Target, a bacterial YlxR domain-containing protein: MKKSQPIRMCIACRSRHPQKSLIRLKHDGKEIVQFNGMGRSFYLCKSCVKDDKKLKGLAKRFKQDAEQLARLLGTLA

Starting Fv, with heavy (HC) and light (LC) chains each numbered sequentially: VH: EVQLVESGGGLVQPGGSLRLSCAASGYTFSVRSTHWVRQAPGKGLEWVARVSPESGSTSYNQKFKGRFTLSVDNSKNTAYLQMNSLRAEDTAVYYCARGWLDWWGQGTLVTVSS VL: DIQMTQSPSSLSASVGDRVTITCRSSQSLLYIEGHYALHWYQQKPGKAPKLLIYTASKLKSGVPSRFSGSGSGTDFTLTISSLQPEDFATYFCSQGLGTTSTFGQGTKVEIK

The predicted pose of the binder on its target:
């Protein structure tokens, strides 16, 4: 059986990708932040990072400022 | 395709006023800040101000304290720079740019001269 | 206020030369771990600036690979590995750490 990297789902479009191809994030109780190696994480694919409508929906879901989220995602992409 | 188009530049006398417009397309205007940056002839880039369209939050270069005001019309995907009490040293090309200044318009020339 | 100092103010170079431009900020530009709010722009006469490199080292899509950025903290470098005729322009660094931006004074790259 060949070893393969973990497959994870993009939280925005629900498509499945190898983990290393995804942007890994966490919610720190206040806002979405870069994953720091600890706690529960979730993932966003590179195409959804560029989709402003999905970004706005994600910001609304987590009650976070959309501009701040766009800056974070643009930085990590 | 992201586009930003400035308009409203022209010749104005010292002490006069002018309103610049920045019409945005190709992205969701409400999720990205809009900045104004100017460049006097033969000079470098000087950041003027930014506005966050959703919140209306603004930040200004203190050099322009009280003379320049940013606003937005989200229904038109447009940001405005109201410039008052203009001086000769305000003569410059005025650019709008989004977010990290990752996309820029082509600029509009403001000339302040008697 | 964060001050940005570029060096040199101008340089003359030939096609094929390796060109290095430096930018120093008055305080750290660290935004989040591993990422700095330092950006590089190219401007040709009569044109708007164009983003080349964001967050110190990341190449914007469509920018040739001869451009690279490096540095951390307060000291940053733009390198053009083999200068091409279309690279004669003025280059600016900027900081975007908070809600404001500040530009370096620019570096004019001229043909020798």
């Amino acid at each position: 059986m060949k070893k393969s990297q973990p497959i994870r789902m993009c939280i925005a479009c629900r498509s499945r990708h190898p983990q290393k191809s995804l942007i890994r994030l966490k919610h720190d109780g206040k806002e979405i932040v870069q994953f720091n190696g600890m706690g529960r994480s979730f993932y966003l694919c590179k195409s959804c990072v560029k989709d402003d409508k999905k970004l706005k929906g994600l910001a609304k879901r987590f009650k976070q400022d959309a501009e701040q989220l766009a800056r974070l995602l643009g930085t990590l992409a | 395709e992201v586009q930003l188009v400035e308009s409203g530049g022209g010749l104005v006398q010292p002490g006069g006023s002018l309103r610049l417009s920045c019409a945005a397309s190709g992205y969701t205007f409400s999720v990205r800040s809009t900045h104004w940056v100017r460049q006097a002839p033969g000079k470098g880039l000087e950041w003027v101000a930014r506005v966050s369209p959703e919140s209306g939050s603004t930040s200004y270069n203190q050099k322009f304290k009280g003379r320049f005001t940013l606003s937005v019309d989200n229904s038109k995907n447009t940001a405005y720079l109201q410039m008052n009490s203009l001086r000769a040293e305000d003569t410059a090309v005025y650019y709008c740019a989004r977010g990290w200044l990752d996309w820029w318009g082509q600029g509009t020339l403001v000339t302040v001269s008697s | 206020d964060i001050q940005m100092t570029q060096s040199p103010s101008s340089l003359s170079a030939s096609v094929g030369d390796r060109v290095t431009i430096t930018c120093r900020s008055s305080q750290s530009l660290l935004y989040i771990e591993g990422h700095y709010a330092l950006h590089w722009y190219q401007q040709k006469p009569g044109k708007a600036p164009k983003l080349l490199i964001y967050t110190a080292s990341k190449l914007k899509s469509g920018v040739p690979s001869r451009f690279s950025g490096s540095g951390s903290g307060t000291d940053f470098t733009l390198t053009i590995s083999s200068l091409q005729p279309e690279d004669f322009a003025t280059y600016f660094c900027s900081q975007g750490l908070g809600t404001t931006s500040t530009f370096g004074q620019g570096t004019k790259v001229e043909i020798k």

All structures and binding outcomes here were computed, and none were measured.

## Mutant 1

Predicted affinity after HC T28S + HC V31I + LC G96V improved. In CDR-H1, HC S28 kept threonine's backbone hydrogen bond to target D52, while the larger HC I31 lay against target D52, K56 and A66 but left L55. LC V96 retained its backbone bond to target R71. New hydrogen bonds linked the HC S33 backbone to target E67, and LC Y54 to the target A77 backbone. No mutation could be credited alone, and all three were carried forward in the new parent.

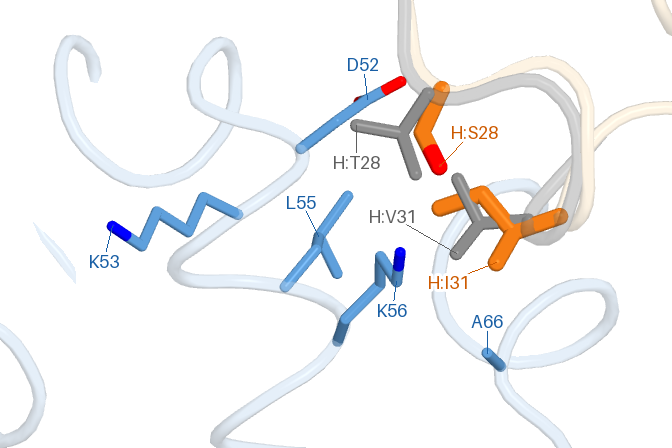
HC V31I and HC T28S near target D52, K56 and A66, with old side chains gray, new ones orange and target residues blue. Dashes in these pictures mark polar contacts in a single prediction; the text counts only contacts that most of the models share.

## Mutant 2

Against HC R32Y + LC E33N, the parent was predicted to be the far better binder. HC R32 had formed a salt bridge with target D52, whereas LC E33 only grazed target Q34. The mutant could not be placed confidently, but losing the charge pair seemed the likelier cause.

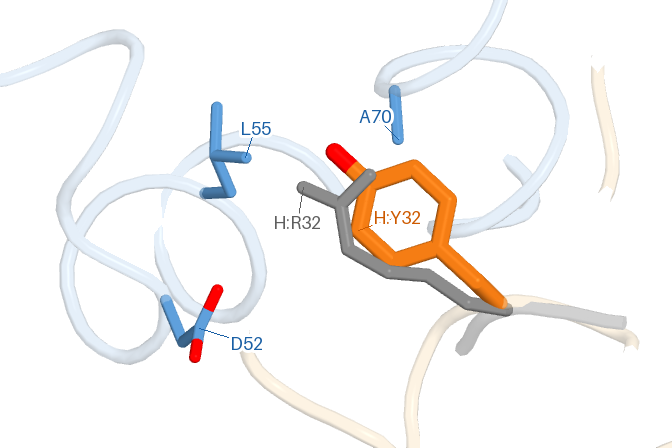
HC R32Y beside target D52, L55 and A70.

## Mutant 3

In modelled binding, HC S52T + LC Y31Q was a large step backward. HC S52 in CDR-H2 had hydrogen-bonded to target E67, and the LC Y31 ring in CDR-L1 had rested on target R71 and T75. No reliable pose emerged. Glutamine lacks that flat packing surface, and threonine's extra methyl may have crowded the serine site.

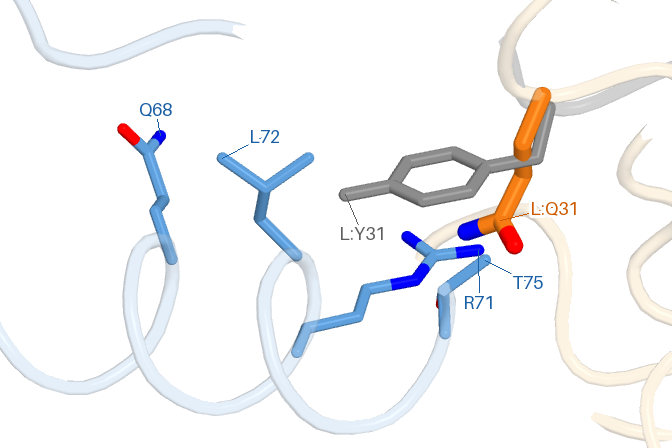
LC Y31Q overlaid on the parent's pose, near target R71 and T75.

## Mutant 4

With HC S28N + HC S33G + LC Y31K in the binder, expected affinity fell sharply. The pose was uncertain, but glycine removed the HC S33 hydroxyl that had bonded to target E67. Lysine replaced the LC Y31 ring with a positive charge, plausibly repelling target R71. The effect of HC N28 near target D52 could not be separated.

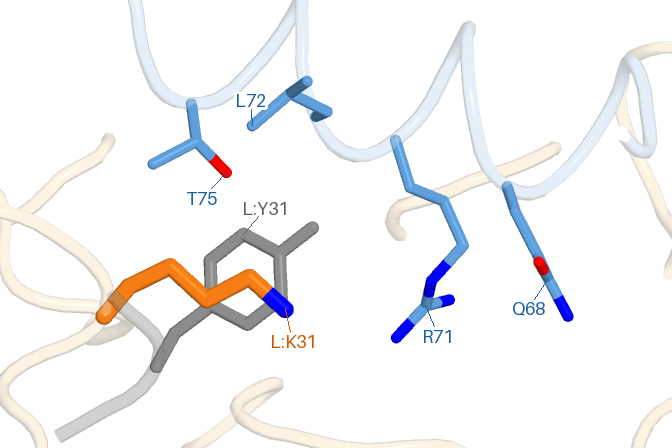
LC Y31K with target Q68, R71, L72 and T75.

## Mutant 5

HC S28T + LC E33D left predicted affinity severely compromised. HC T28 added a hydrogen bond to target D52, and the shorter LC D33 settled against target L72. However, LC Y31 and LC H35 came off target T75, and LC K58 lost its bond to the target L76 backbone. Those light-chain losses may have outweighed the gains.

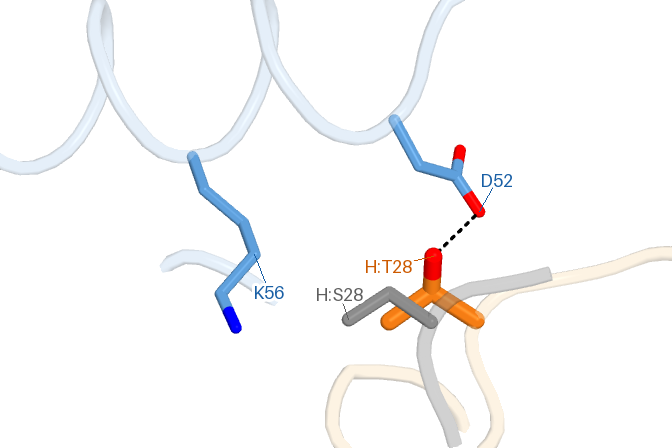
HC S28T beside target D52 and K56.

## Mutant 6

Computed affinity after HC Y27G + HC I31D + LC T55Y was greatly reduced, and no dependable pose was found. Aspartate replaced the hydrophobic HC I31 next to target D52, possibly setting acid against acid. Tyrosine may have been too bulky where LC T55 met target T75, while glycine removed a ring that only brushed target D52.

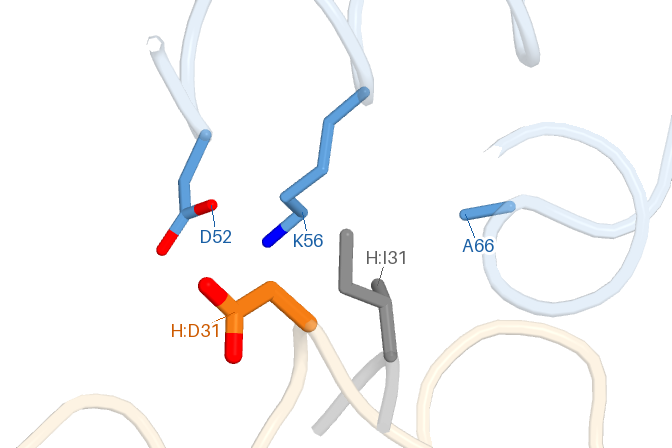
HC I31D among target D52, K56 and A66.

## Mutant 7

HC S28T + HC P53Q roughly matched the parent in predicted binding and was not kept. HC T28 preserved the target D52 contacts, and neither residue at HC 53 touched the target steadily. The HC S52 bond to target E67 disappeared, while HC E54 gained one to the target A66 backbone. This tolerance of HC S28T cast suspicion on LC E33D in mutant 5.

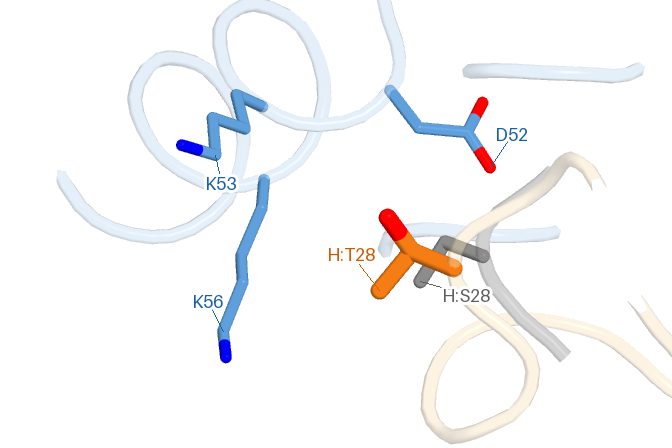
HC S28T with target D52, K53 and K56.

## Mutant 8

For predicted binding, HC Y27Q + HC R50Y + LC I32K was a major setback. In the parent, HC Y27 and HC R50 only skimmed target D52 and E67, respectively, but LC I32 nestled against target Q34, T75 and L76. Lysine probably suited that partly hydrophobic patch poorly, though there was no trustworthy pose to check.

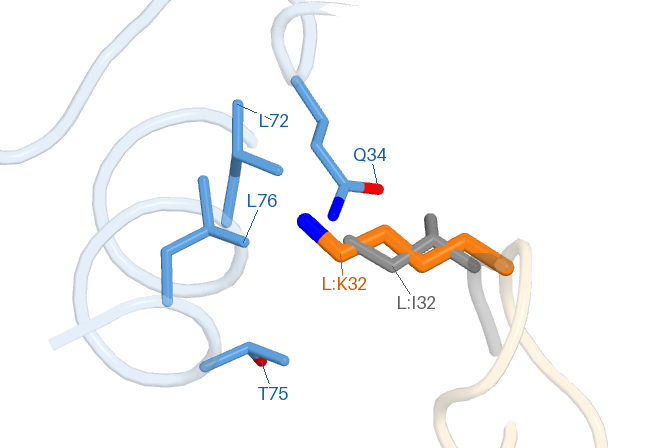
LC I32K overlaid on the parent's pose, near target Q34, T75 and L76.

## Mutant 9

When HC S52T + LC L97R went in, modelled affinity dropped steeply and the binding mode became uncertain. LC L97 in CDR-L3 had bonded to target R71 through its backbone, so arginine may have brought like charges together. Threonine again altered a hydrogen-bond partner of target E67.

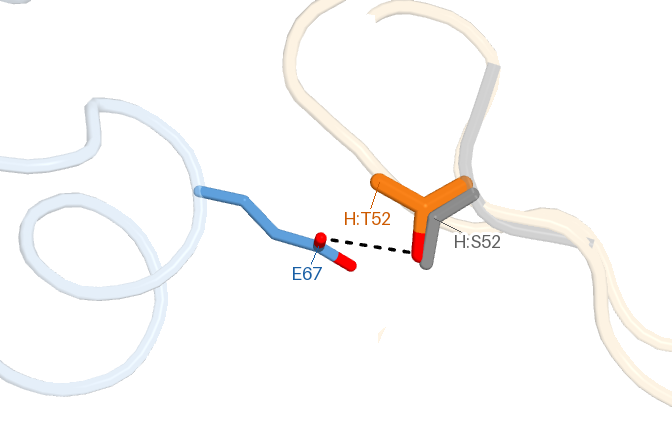
HC S52T beside target E67.

## Mutant 10

HC S28R + LC A37R badly compromised expected affinity. HC S28 had sat against target D52, and LC A37 at the edge of target R71. No convincing pose resulted. Arginine could in principle pair with target D52, but crowding at either small site, or repulsion from target R71, may have dominated.

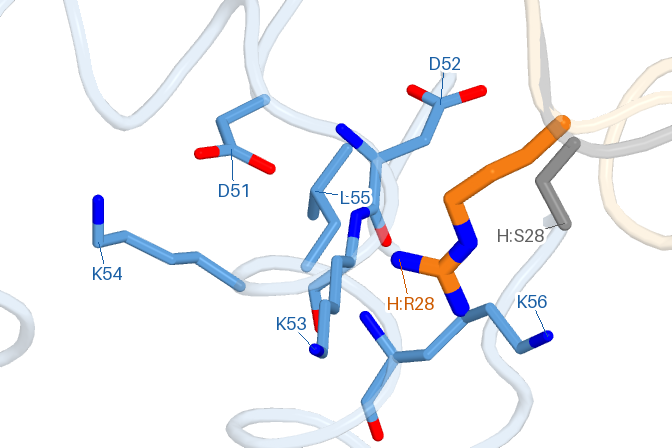
HC S28R overlaid on the parent's pose, along target D51 through K56.

## Mutant 11

Predicted affinity after HC I31Q + LC T55S + LC L97W was much lower. HC Q31 scarcely reached target D52 and K56, LC S55 let go of target T75, and LC W97 lost the backbone bond to target R71. The binder shifted, breaking the salt bridge from HC R32 to target D52. New bridges to target D65 and K56 apparently could not compensate.

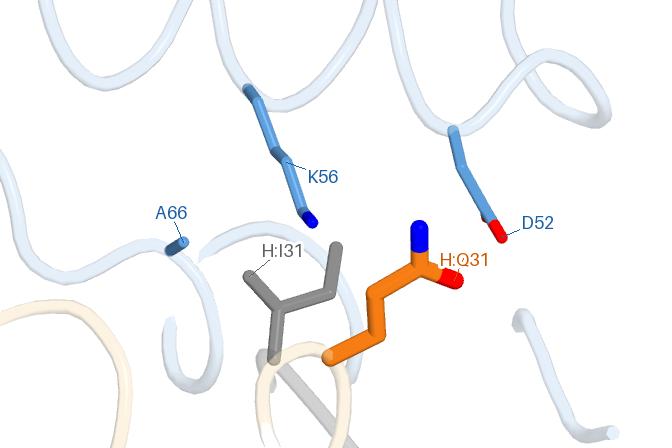
HC I31Q near target D52, K56 and A66.

## Mutant 12

Compared with HC S30G + HC I31Y + LC H35R, the parent remained much the stronger predicted binder. HC S30 had made little contact, but tyrosine may have overfilled the HC I31 site, and arginine added charge where LC H35 had covered target T75 and L76. Without a credible pose, both explanations stayed tentative.

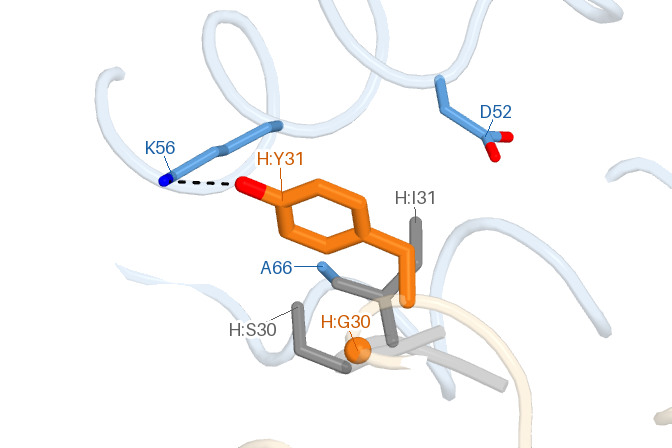
HC I31Y and HC S30G with target D52, K56 and A66.

## Mutant 13

In computed binding, LC Y31S + LC I32V was a long step back. Both mutations shortened CDR-L1 side chains that together had covered target Q34, R71, T75 and L76. The complex could not be modelled confidently, and lost packing was the simplest reading.

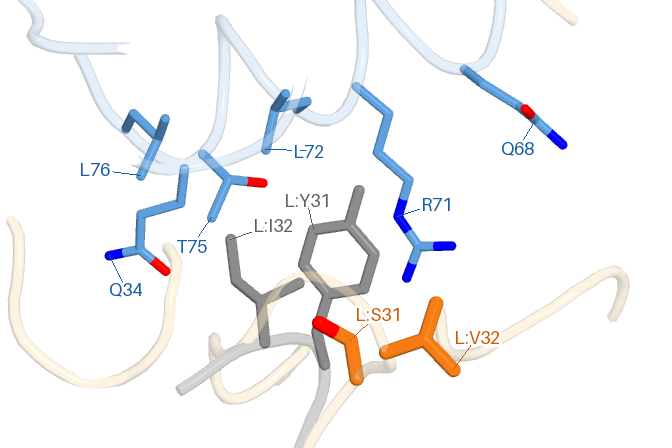
LC I32V and LC Y31S overlaid on the parent's pose, near target Q34, R71, T75 and L76.

## Mutant 14

With LC Y31F + LC E33D + LC Y54P, predicted affinity fell. LC F31 kept the ring contacts with target R71 and T75, and LC D33 still grazed target Q34. The framework proline removed the LC Y54 bond to the target A77 backbone, and LC K58 lost its bond to target L76. Keeping a ring may explain why this drop was milder than with other LC Y31 replacements.

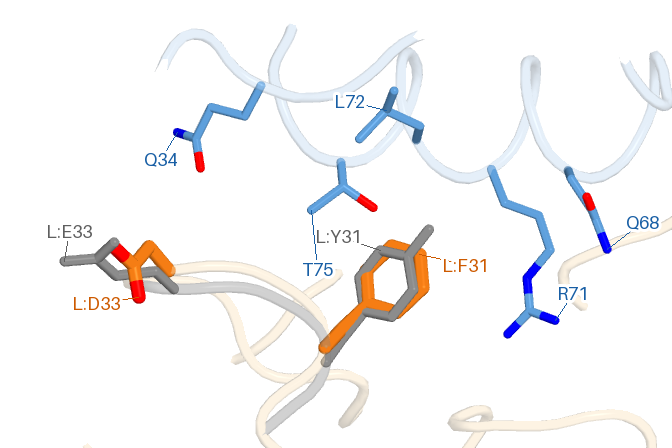
LC Y31F and LC E33D near target Q34, R71 and T75.

## Mutant 15

HC Y27W + HC S52T compromised modelled affinity. HC W27, like tyrosine, hardly touched target D52, but neighboring HC S28 lost its hold on that residue. HC T52 failed to keep serine's hydrogen bond to target E67. Either loss could have contributed.

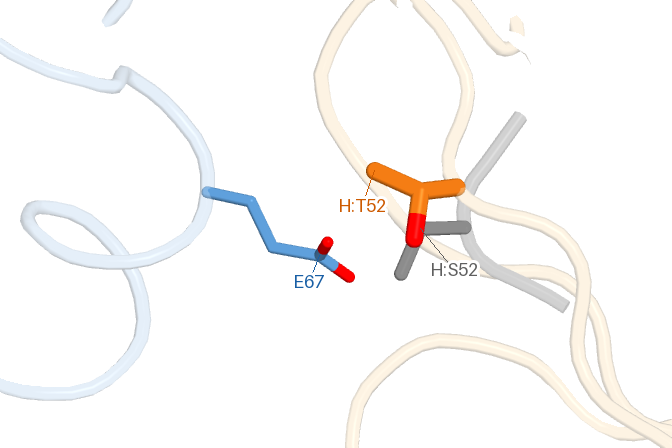
HC S52T next to target E67.

## Mutant 16

Predicted affinity after HC S30D + LC Y54P improved, and both mutations were kept. Where serine had only brushed target K56, HC D30 formed a salt bridge. LC P54 gave up the bond to target A77, but LC Y31 and LC E33 gained hydrogen bonds to target L72 and Q34, respectively. The gain came despite HC S52 losing its bond to target E67 and HC E54 approaching the like-charged target D65. Since LC Y54P also appeared in the weaker mutant 14, the salt bridge was the likelier benefit, although it was never tested alone.

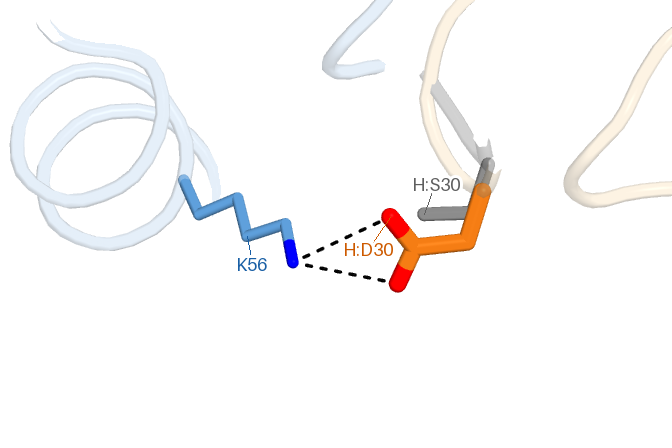
HC S30D beside target K56.

## What the target wants

The best design was mutant 16, carrying HC T28S + HC S30D + HC V31I + LC Y54P + LC G96V. It was predicted to bind better than the start, with moderate confidence in its interface.

Final sequence: VH: EVQLVESGGGLVQPGGSLRLSCAASGYSFDIRSTHWVRQAPGKGLEWVARVSPESGSTSYNQKFKGRFTLSVDNSKNTAYLQMNSLRAEDTAVYYCARGWLDWWGQGTLVTVSS VL: DIQMTQSPSSLSASVGDRVTITCRSSQSLLYIEGHYALHWYQQKPGKAPKLLIPTASKLKSGVPSRFSGSGSGTDFTLTISSLQPEDFATYFCSQVLGTTSTFGQGTKVEIK

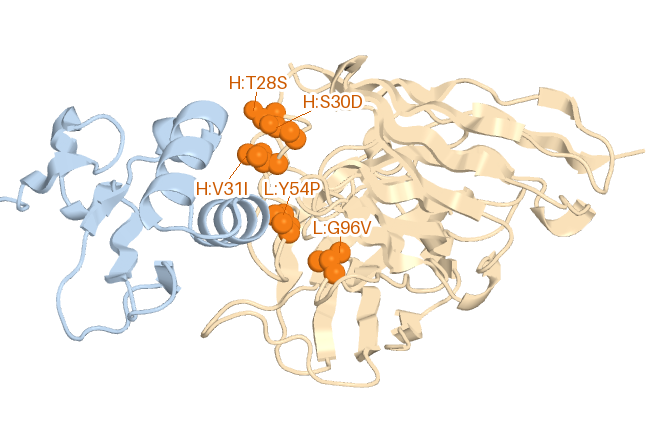
The final complex, with the target pale blue, the binder pale orange and side chains changed from the start as orange spheres.

On the heavy chain, the predictions favored complementary charges: HC D30 for target K56, HC R32 for target D52, and HC R50, alongside the HC S33 hydroxyl, for target E67. They also favored a small residue at HC 28 and a branched hydrophobe at HC 31.

On the light chain, they favored covering target R71, L72, T75 and L76 with an aromatic at LC 31, isoleucine at LC 32, histidine at LC 35 and threonine at LC 55, while the LC 96 and LC 97 backbones held target R71.

They disfavored shrinking the CDR-L1 packing residues, adding positive charge around target R71 to L76, and putting polar or bulky residues at HC 31. Every mutant containing HC S52T or replacing LC E33 also lost ground. Because mutations always came in groups, each single-position preference remained an inference.